Editing a nanobody against quinol monooxygenase YgiN

Target, YgiN from Gallaecimonas pentaromativorans: MHEELAVVATIVAEQGFEAEVLAALKAVELKTQDEDGCLYYHLYRDSADSTRLVMLERWRDQAALDAHIAAAPFQALAQALEGKAQLQVTTLSREP

Starting nanobody: QVQLVESGGGLVQPGGSLRLSCAASGFDIRFYNMAWFRQAPGKEREGVSWLRVVGGSTTYVDSVKDRFTISRHNANNTVYLQMNMLKPEDTAIYYCAAPNLFVRGIGSEAFDYWGQGTQVTVSS

Here is the predicted structure of the unmutated complex.
């Protein structure tokens, strides 16, 4: 069974919120490392478009990702970023 | 490319039930505030139900409270609206909606992606 998930989350701060958004994303990056089922969770900046930040993630299974969304680090991020960033998130299943 | 596709509408007698589905593609719904809106003939589009990321909370417009339930199934990337005790005034096109940013508002202007809608008709 190939239950592992990858997540590609692209984040673009609204004008004037760039530093705040970056700081919040760095905080969730750090706090998420210790979550059960977190296999990889790191923030990147698009080298061709400096306005675009990407969180690359790997999760053991659907339950681990669901737990992450409900956990305090992500909940704090989501609340802090309301109205301040554009979001596009795609979840991927590993090809067997 | 983001796509929302509603289904499950139809003709139902007063007091009946329907379950609407909103199949999402191009994004993972668990990261987004999701909402149902409706538009009756001759009326402005109105919000019906909201599912928020923060707190995992659900809210409803007063006219549908205790009759409608919004839910989601993350593994199939689908949002549902269970509609019970349907009334003629619930007749409308129902739309699923999602924002392209972390959302602060609940009105239609806060939402960027919309399905084409599914018709619900409650005949008296």
């Amino acid at each position: 069974m190939h239950e592992e998930l990858a997540v590609v989350a692209t984040i673009v701060a609204e004008q004037g919120f760039e530093a705040e958004v970056l700081a919040a994303l760095k905080a969730v990056e750090l706090k998420t490392q210790d979550e059960d089922g977190c296999l990889y969770y790191h923030l990147y900046r698009d080298s061709a478009d400096s306005t675009r930040l990407v969180m690359l993630e790997r999760w053991r299974d659907q339950a681990a990702l669901d737990a992450h969304i409900a956990a305090a680090p992500f909940q704090a991020l989501a609340q802090a970023l309301e109205g301040k960033a554009q979001l596009q998130v795609t979840t991927l299943s590993r090809e067997p | 490319q983001v796509q929302l596709v509603e289904s499950g509408g139809g003709l139902v007698q007063p007091g009946g039930s329907l379950r609407l589905s909103c199949a999402a593609s191009g994004f993972d719904i668990r990261f987004y505030n999701m909402a149902w809106f409706r538009q009756a003939p001759g009326k402005e589009r109105e919000g019906v139900s909201w599912l928020r990321v923060v707190g995992g909370s659900t809210t409803y417009v007063d006219s549908v409270k205790d009759r409608f339930t919004i839910s989601r199934h993350n593994a199939n990337n689908t949002v549902y609206l269970q509609m019970n005790m349907l009334k003629p005034e619930d007749t409308a096109i129902y739309y699923c909606a999602a924002p392209n940013l972390f959302v602060r508002g609940i009105g239609s202007e806060a939402f960027d992606y919309w399905g084409q809608g599914t018709q619900v008709t409650v005949s008296s």

The site combined a helical stretch of the target (Gln62 to Leu81), a short loop (Glu82 to Lys84) and a strand (Ala85 to Thr91). The binder's CDR1 lay against the strand and the target's Leu65, Ile69 and Phe74, CDR2 met Phe74 to Gln79, and CDR3 covered the turn from helix to strand. Numbering is sequential along each chain, not an antibody scheme.

All structures and outcomes here were computed, and none was measured in a lab. Each mutant was made from the best design so far, the baseline, and compared with it.

1. Phe102Met vs. the baseline: predicted binding favored the baseline. The binder's Phe102, in CDR3, had nestled among the target's Ala78, Leu81, Ala85 and Leu87, with backbone hydrogen bonds to Gly83 and Ala85. Methionine kept most of this and reached Glu82, but let go of Ala85. A flexible chain probably filled this hydrophobic hollow less well than a flat ring.

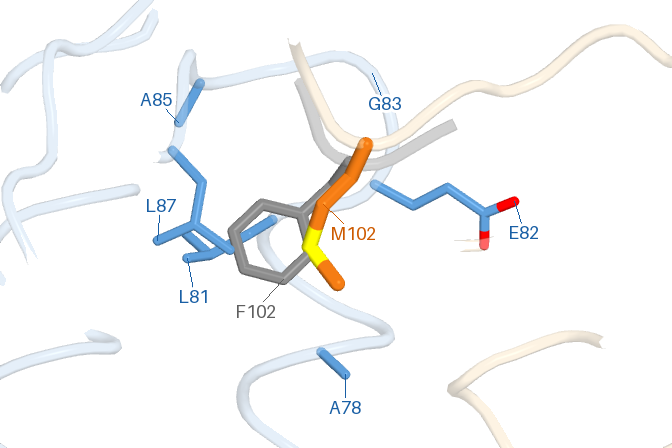
Phe102Met near Ala78, Leu81, Ala85 and Leu87, with the old side chain gray, the new one orange and target residues blue. Throughout, dashed lines are the polar contacts of just the one model drawn; the description keeps to bonds found in a majority of the models.

2. The Gly26Asn + Tyr32Trp + Phe102Val mutant was predicted to bind far more weakly than the baseline. It could not be placed reliably on the target. In CDR1, Gly26 had only grazed the target strand, while Tyr32 had hydrogen-bonded to the backbone of its Leu87 and Val89. Shrinking residue 102 was a plausible cause, but the edits could not be separated.

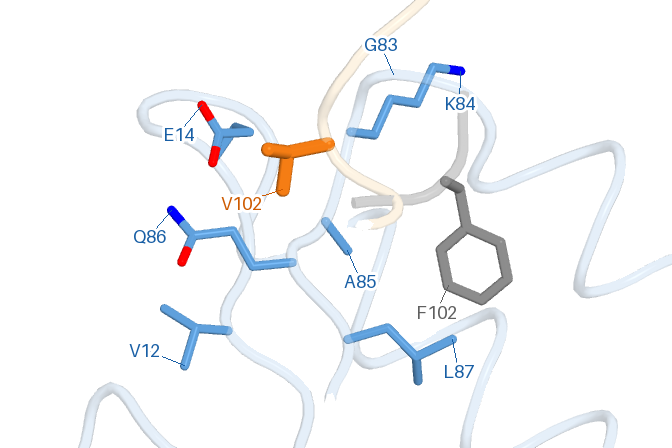
Phe102Val, overlaid on the baseline pose, near the target's Gly83, Ala85 and Leu87.

3. The model suggested that Asp28His left affinity much lower than before. Asp28, in CDR1, had rested against the target's Val89 and Thr91, hydrogen-bonding to Thr91 and pairing backbones with Val89. With no dependable pose for the mutant, I could only infer that the ring was a poor substitute for a short carboxylate.

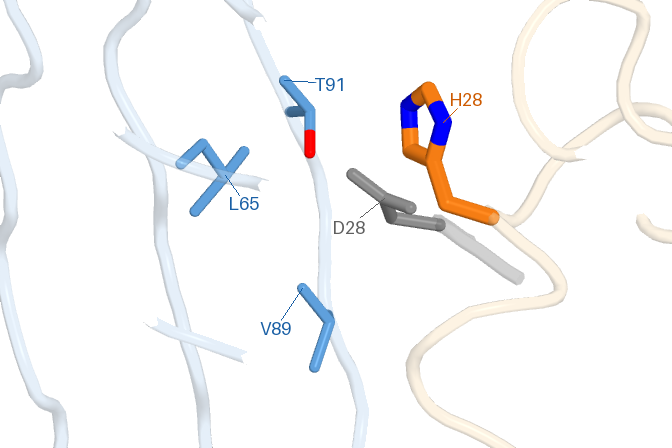
Asp28His beside the target's Leu65, Val89 and Thr91.

4. Asp28Gly against the baseline gave the baseline a large predicted advantage, and the mutant's placement was uncertain. Glycine could hardly have been too bulky, so losing aspartate's own interaction with the target's Thr91, or loosening the loop, seemed likelier.

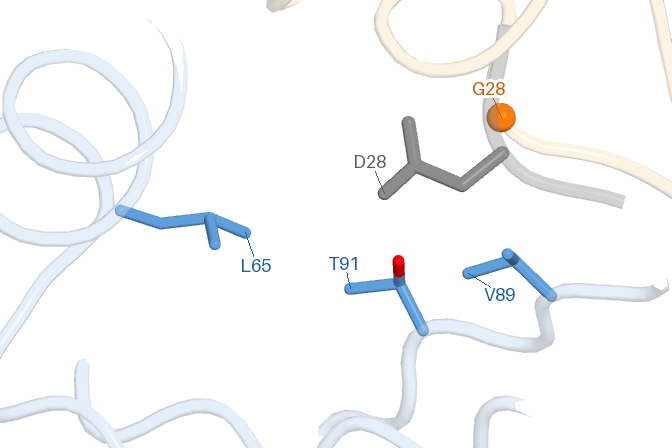
Asp28Gly beside the target's Leu65, Val89 and Thr91.

5. Asp28Gly + Arg52Pro + Gly55Asp made a far weaker predicted binder, again without a trustworthy pose. In CDR2, Arg52 had no consistent target contact, and the Gly55 backbone had hydrogen-bonded to the target's Gln75. Since Asp28Gly alone had cost so much, this said little about the other edits.

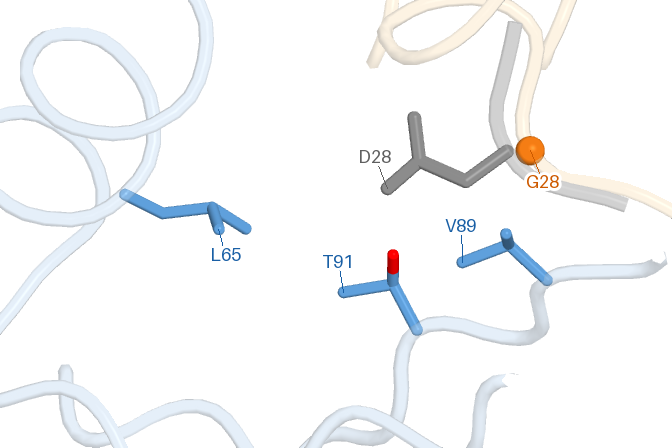
The Asp28Gly edit of this mutant, with the target's Leu65, Val89 and Thr91.

6. With Tyr32Val + Val54Asn + Phe102Tyr, modelled affinity fell sharply, and no clear pose emerged. Valine removed the hydroxyl at 32, asparagine made a polar residue of the CDR2 valine that had leaned on the target's Ala78 and Gln79, and tyrosine added a hydroxyl to a ring in hydrophobic surroundings. Any of these could have hurt.

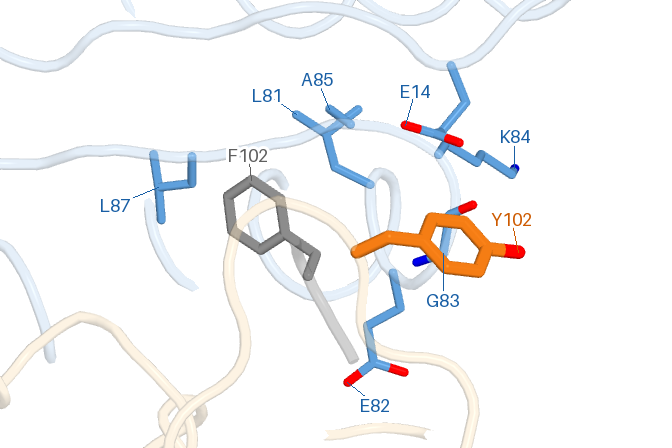
Phe102Tyr, overlaid on the baseline pose, near the target's Leu81, Ala85 and Leu87.

7. Arg104Tyr vs. the baseline was about a tie in predicted binding. Arg104, in CDR3, had brushed the target's Glu82 and Gly83, and tyrosine brushed only Glu82. The binder's Phe102 also stopped resting on Ala85, at no evident cost. Position 104 seemed peripheral in this design, and the baseline stayed.

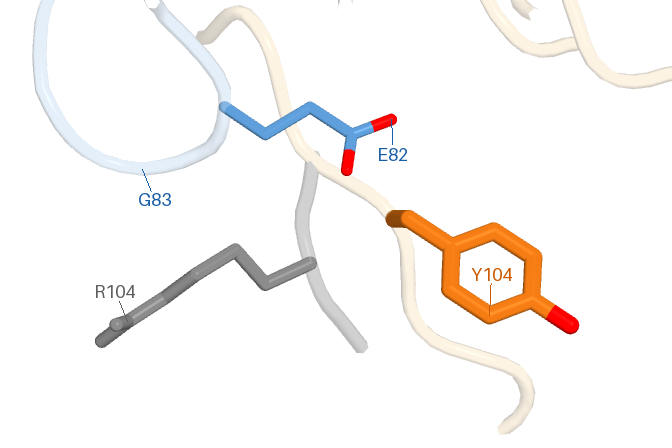
Arg104Tyr next to the target's Glu82 and Gly83.

8. The Tyr32Val + Leu101Tyr + Phe102Met mutant was a weaker predicted binder than the baseline. Leu101 had touched the target's Gly83 and Gln86, and tyrosine there formed hydrogen bonds to Glu14 and Gln86. But Val32 lost hold of the strand, and Met102 kept only Ala78 and Leu87. The new polar contacts apparently did not make up for those losses.

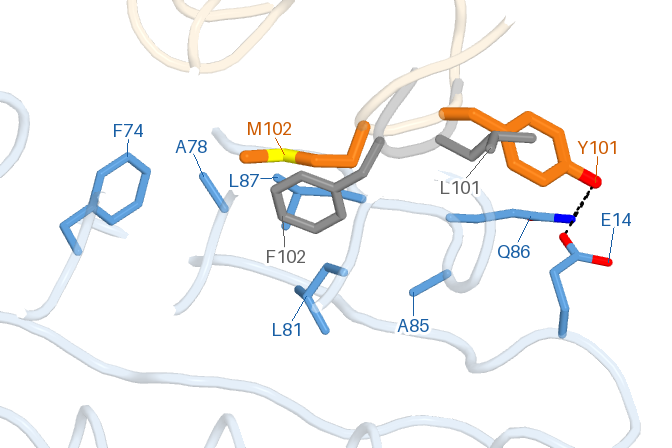
Phe102Met and Leu101Tyr with the target's Glu14, Ala78, Gln86 and Leu87.

9. The model suggested that Tyr32Asp lowered affinity. Tyrosine had lain on the target's Leu87 and bonded to the strand's backbone, whereas the shorter, charged aspartate made no lasting contact. Backbone bonds from the binder's Asp28 to Val89 and from its Asn100 to Leu87 went too, so the ring may have helped support both loops.

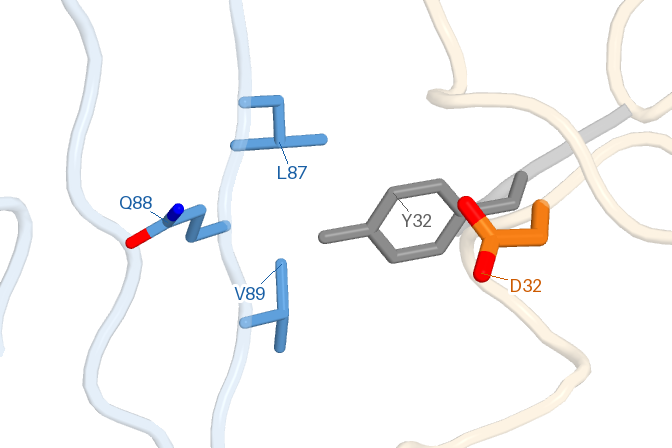
Tyr32Asp near the target's Leu87, Gln88 and Val89.

10. Val53Phe vs. the baseline: the prediction favored the baseline by a wide margin. Val53, in CDR2, had sat against the target's Phe74, its backbone hydrogen-bonded to Gln75. The mutant had no reliable placement, perhaps because a large ring could not fit so close to the helix.

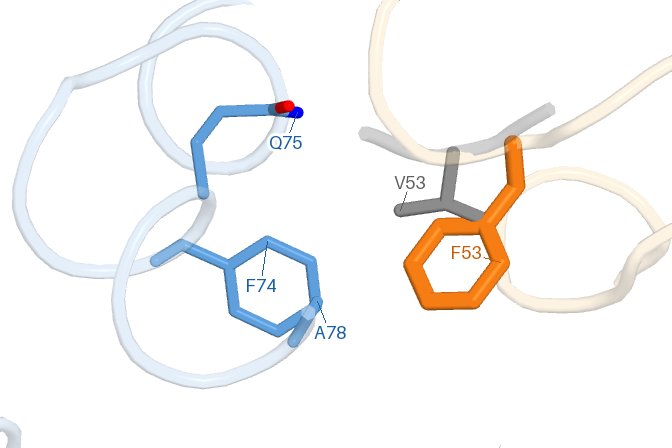
Val53Phe near the target's Phe74, Gln75 and Ala78.

11. The Asp28Lys mutant was expected to bind much more weakly, and its pose was unresolved. Lysine was long, positive and unable to accept a side-chain hydrogen bond from the target's Thr91. Together with histidine and glycine, it pointed to a specific need for something like aspartate.

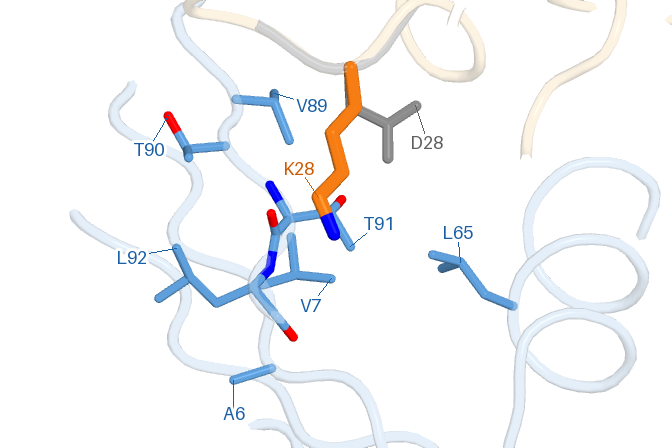
Asp28Lys, overlaid on the baseline pose, near the target's Val7, Val89 and Thr91.

12. Pro99Ala raised modelled affinity and became the baseline. Neither residue at this CDR3 position held a target contact, but the binder's Leu101 now reached the target's Phe74, Ala78 and Leu87. Removing proline's backbone constraint probably let the loop settle onto that hydrophobic patch. The gain came even though Asp28 lost its contacts with Val89 and Tyr32 lost its bond to the Leu87 backbone.

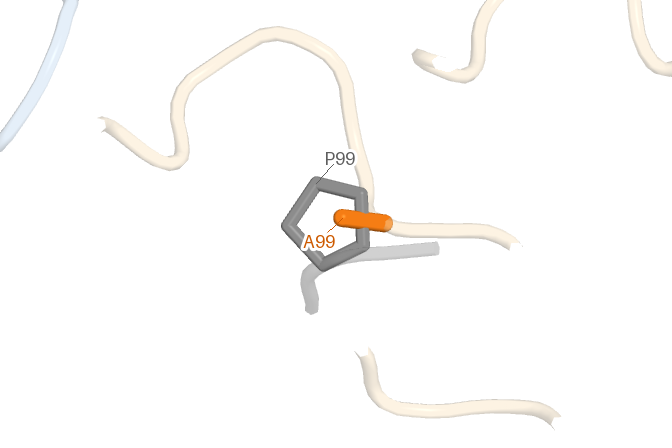
Pro99Ala, with no target residue close enough to be drawn.

13. Phe31Val against the new baseline: predicted advantage to the baseline. Phe31, in CDR1, had spanned the target's Leu65, Ile69, Phe74 and Val89. Valine reached only Ile69 and Val89, and although the binder's Phe102 picked up Gln86, the smaller side chain seemed to leave this patch underfilled.

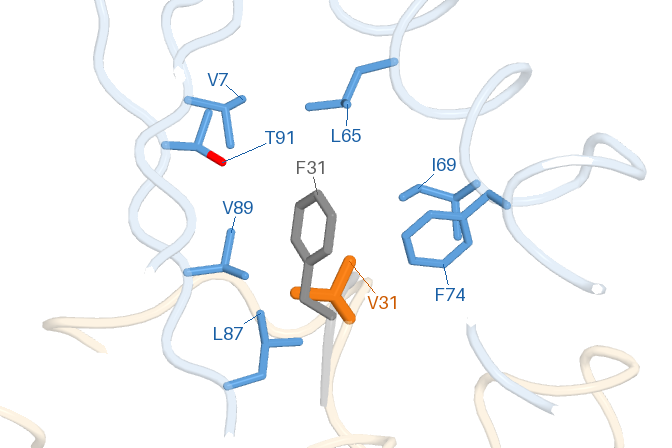
Phe31Val among the target's Leu65, Ile69, Phe74 and Val89.

14. The Asn100Arg mutant was a stronger predicted binder and took over as the baseline. Asn100, in CDR3, had rested on the target's Leu87, while arginine only skimmed Leu87 and Gln88. The contacts did not explain the gain. A positive charge might have suited this acidic target, but Arg100 showed no salt bridge.

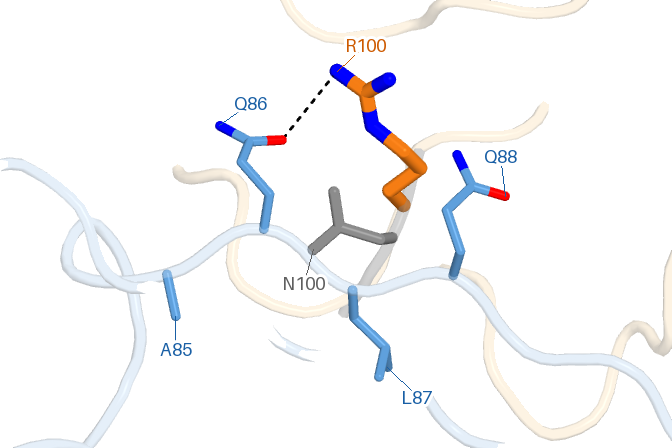
Asn100Arg beside the target's Gln86, Leu87 and Gln88.

15. The model suggested that Phe31His left affinity far lower. Histidine kept the target's Ile69 and Val89 but, like valine, lost Phe74. The binder's Asp28 also came away from Thr91, and its Arg30 went from hydrogen-bonding with Gln62 to merely touching it, while Phe102 gained Leu77. A polar ring in this greasy spot appeared to unsettle CDR1 more widely.

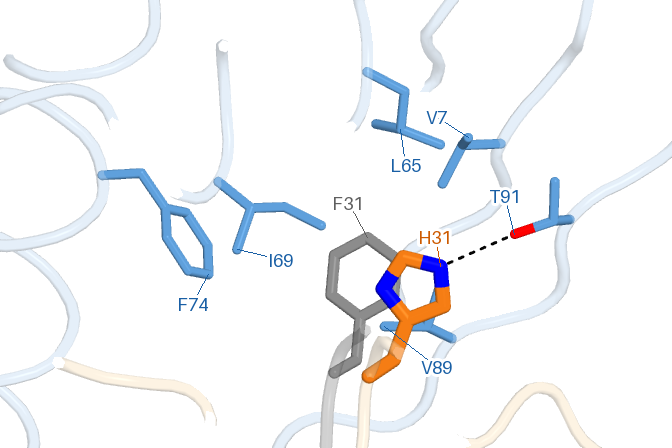
Phe31His among the target's Ile69, Phe74, Val89 and Thr91.

16. Phe31Val + Val53Ala + Val54Phe vs. the baseline gave a large predicted advantage to the baseline, with no convincing pose for the mutant. Phe31Val had already been costly alone. Trimming Val53 beside the target's Gln75, or crowding Ala78 and Gln79 with a ring at 54, may have added to that.

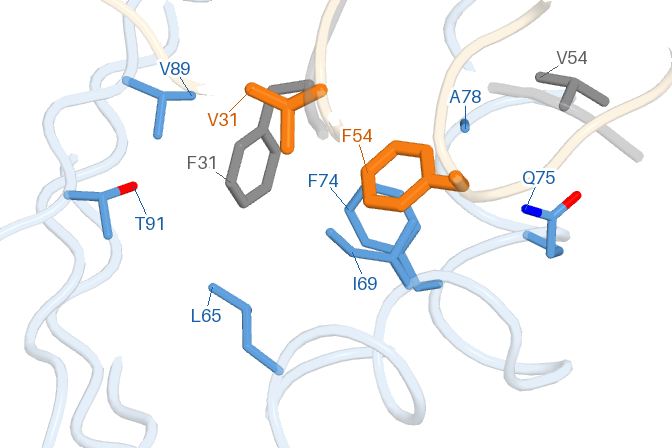
Phe31Val and Val54Phe, overlaid on the baseline pose, near the target's Ile69, Phe74, Ala78 and Val89.

17. The Phe31Val + Tyr32Phe + Phe102Gln mutant was predicted to be a far weaker binder and could not be positioned with confidence. Tyr32 by then only grazed the target's Gln88. The likelier trouble was removing the rings at 31 and 102 together, with a polar amide replacing the one that had met Leu81 and Leu87.

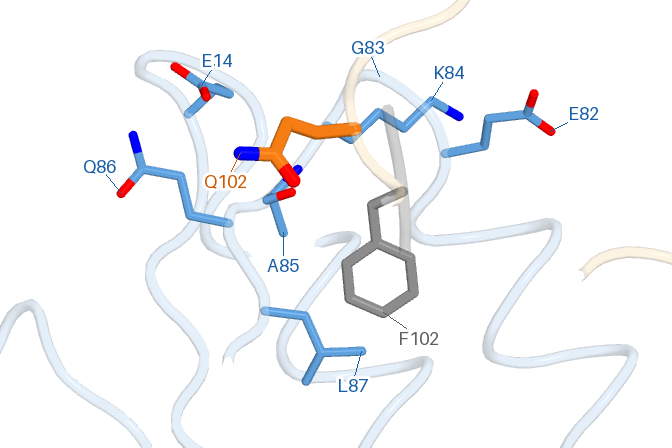
Phe102Gln near the target's Gly83, Ala85 and Leu87.

18. Phe31Tyr + Leu101Ile + Phe102Tyr left modelled affinity much lower. Tyr31 kept phenylalanine's contacts and added the target's Leu87. Ile101, however, lost Phe74 and Ala78 and scarcely reached Leu87, while Tyr102 held Leu87 and the Gly83 backbone bond but lost Ala78, Leu81 and Ala85. The losses centered on CDR3, suggesting that its fit depended on exact shape, though no edit was isolated.

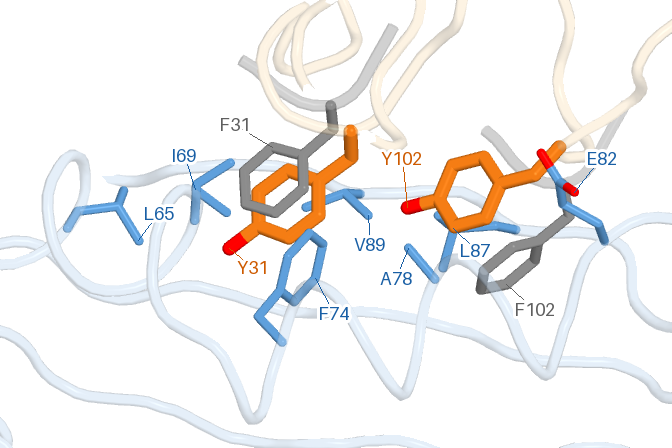
Phe102Tyr and Phe31Tyr with the target's Ile69, Phe74, Ala78 and Leu87.

19. Tyr32Phe + Ser108Glu + Asp112Ala vs. the baseline: predicted binding favored the mutant, which became the baseline. Residue 32 gave up its faint touch on the target's Gln88, and CDR3 positions 108 and 112 had no persistent target contact before or after. Their contacts thus offered no explanation. An effect on loop shape was possible, but no single edit could be credited.

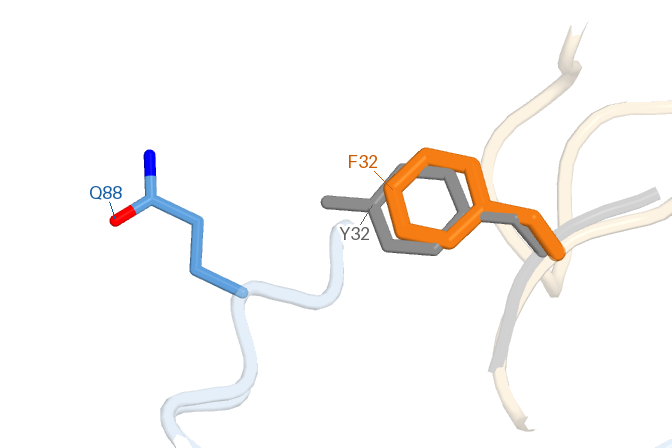
Tyr32Phe near the target's Gln88.

The best design overall carried Tyr32Phe + Pro99Ala + Asn100Arg + Ser108Glu + Asp112Ala. It had a confidently modelled interface and was predicted to bind far better than the start.

Final nanobody: QVQLVESGGGLVQPGGSLRLSCAASGFDIRFFNMAWFRQAPGKEREGVSWLRVVGGSTTYVDSVKDRFTISRHNANNTVYLQMNMLKPEDTAIYYCAAARLFVRGIGEEAFAYWGQGTQVTVSS

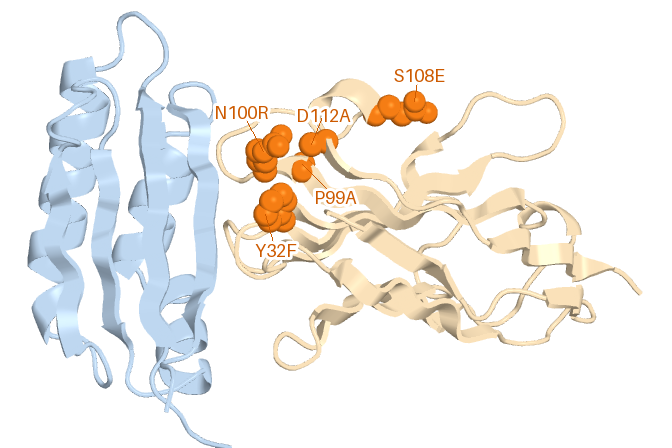
The whole final complex, with the target pale blue, the binder pale orange and side chains that differ from the start as orange spheres.

What the predictions favored against this target was a close hydrophobic fit between helix and strand. That meant phenylalanine at binder position 31 for the target's Ile69, Phe74 and Val89, phenylalanine at 102 for Ala78, Leu81, Ala85 and Leu87, and leucine at 101 for Phe74, Ala78 and Leu87, apparently helped by alanine at 99.

Around that core, they favored aspartate at 28 facing the target's Thr91 and a compact valine at 53 near Gln75. The final model also paired the binder's Arg30 with Gln62 and Asp66, Asn74 with Asp66, Val54 with Ala78 and Gln79, and Arg52 and Arg104 with Glu82, though these were mostly not tested singly. Arginine at 100 was preferred to asparagine for unclear reasons, and position 32 could do without its hydroxyl in the final design.

The things to avoid, by these predictions, were replacing Asp28, putting smaller, more flexible or more polar side chains at 31 or 102, adding bulk at 53, and placing a short acid at 32.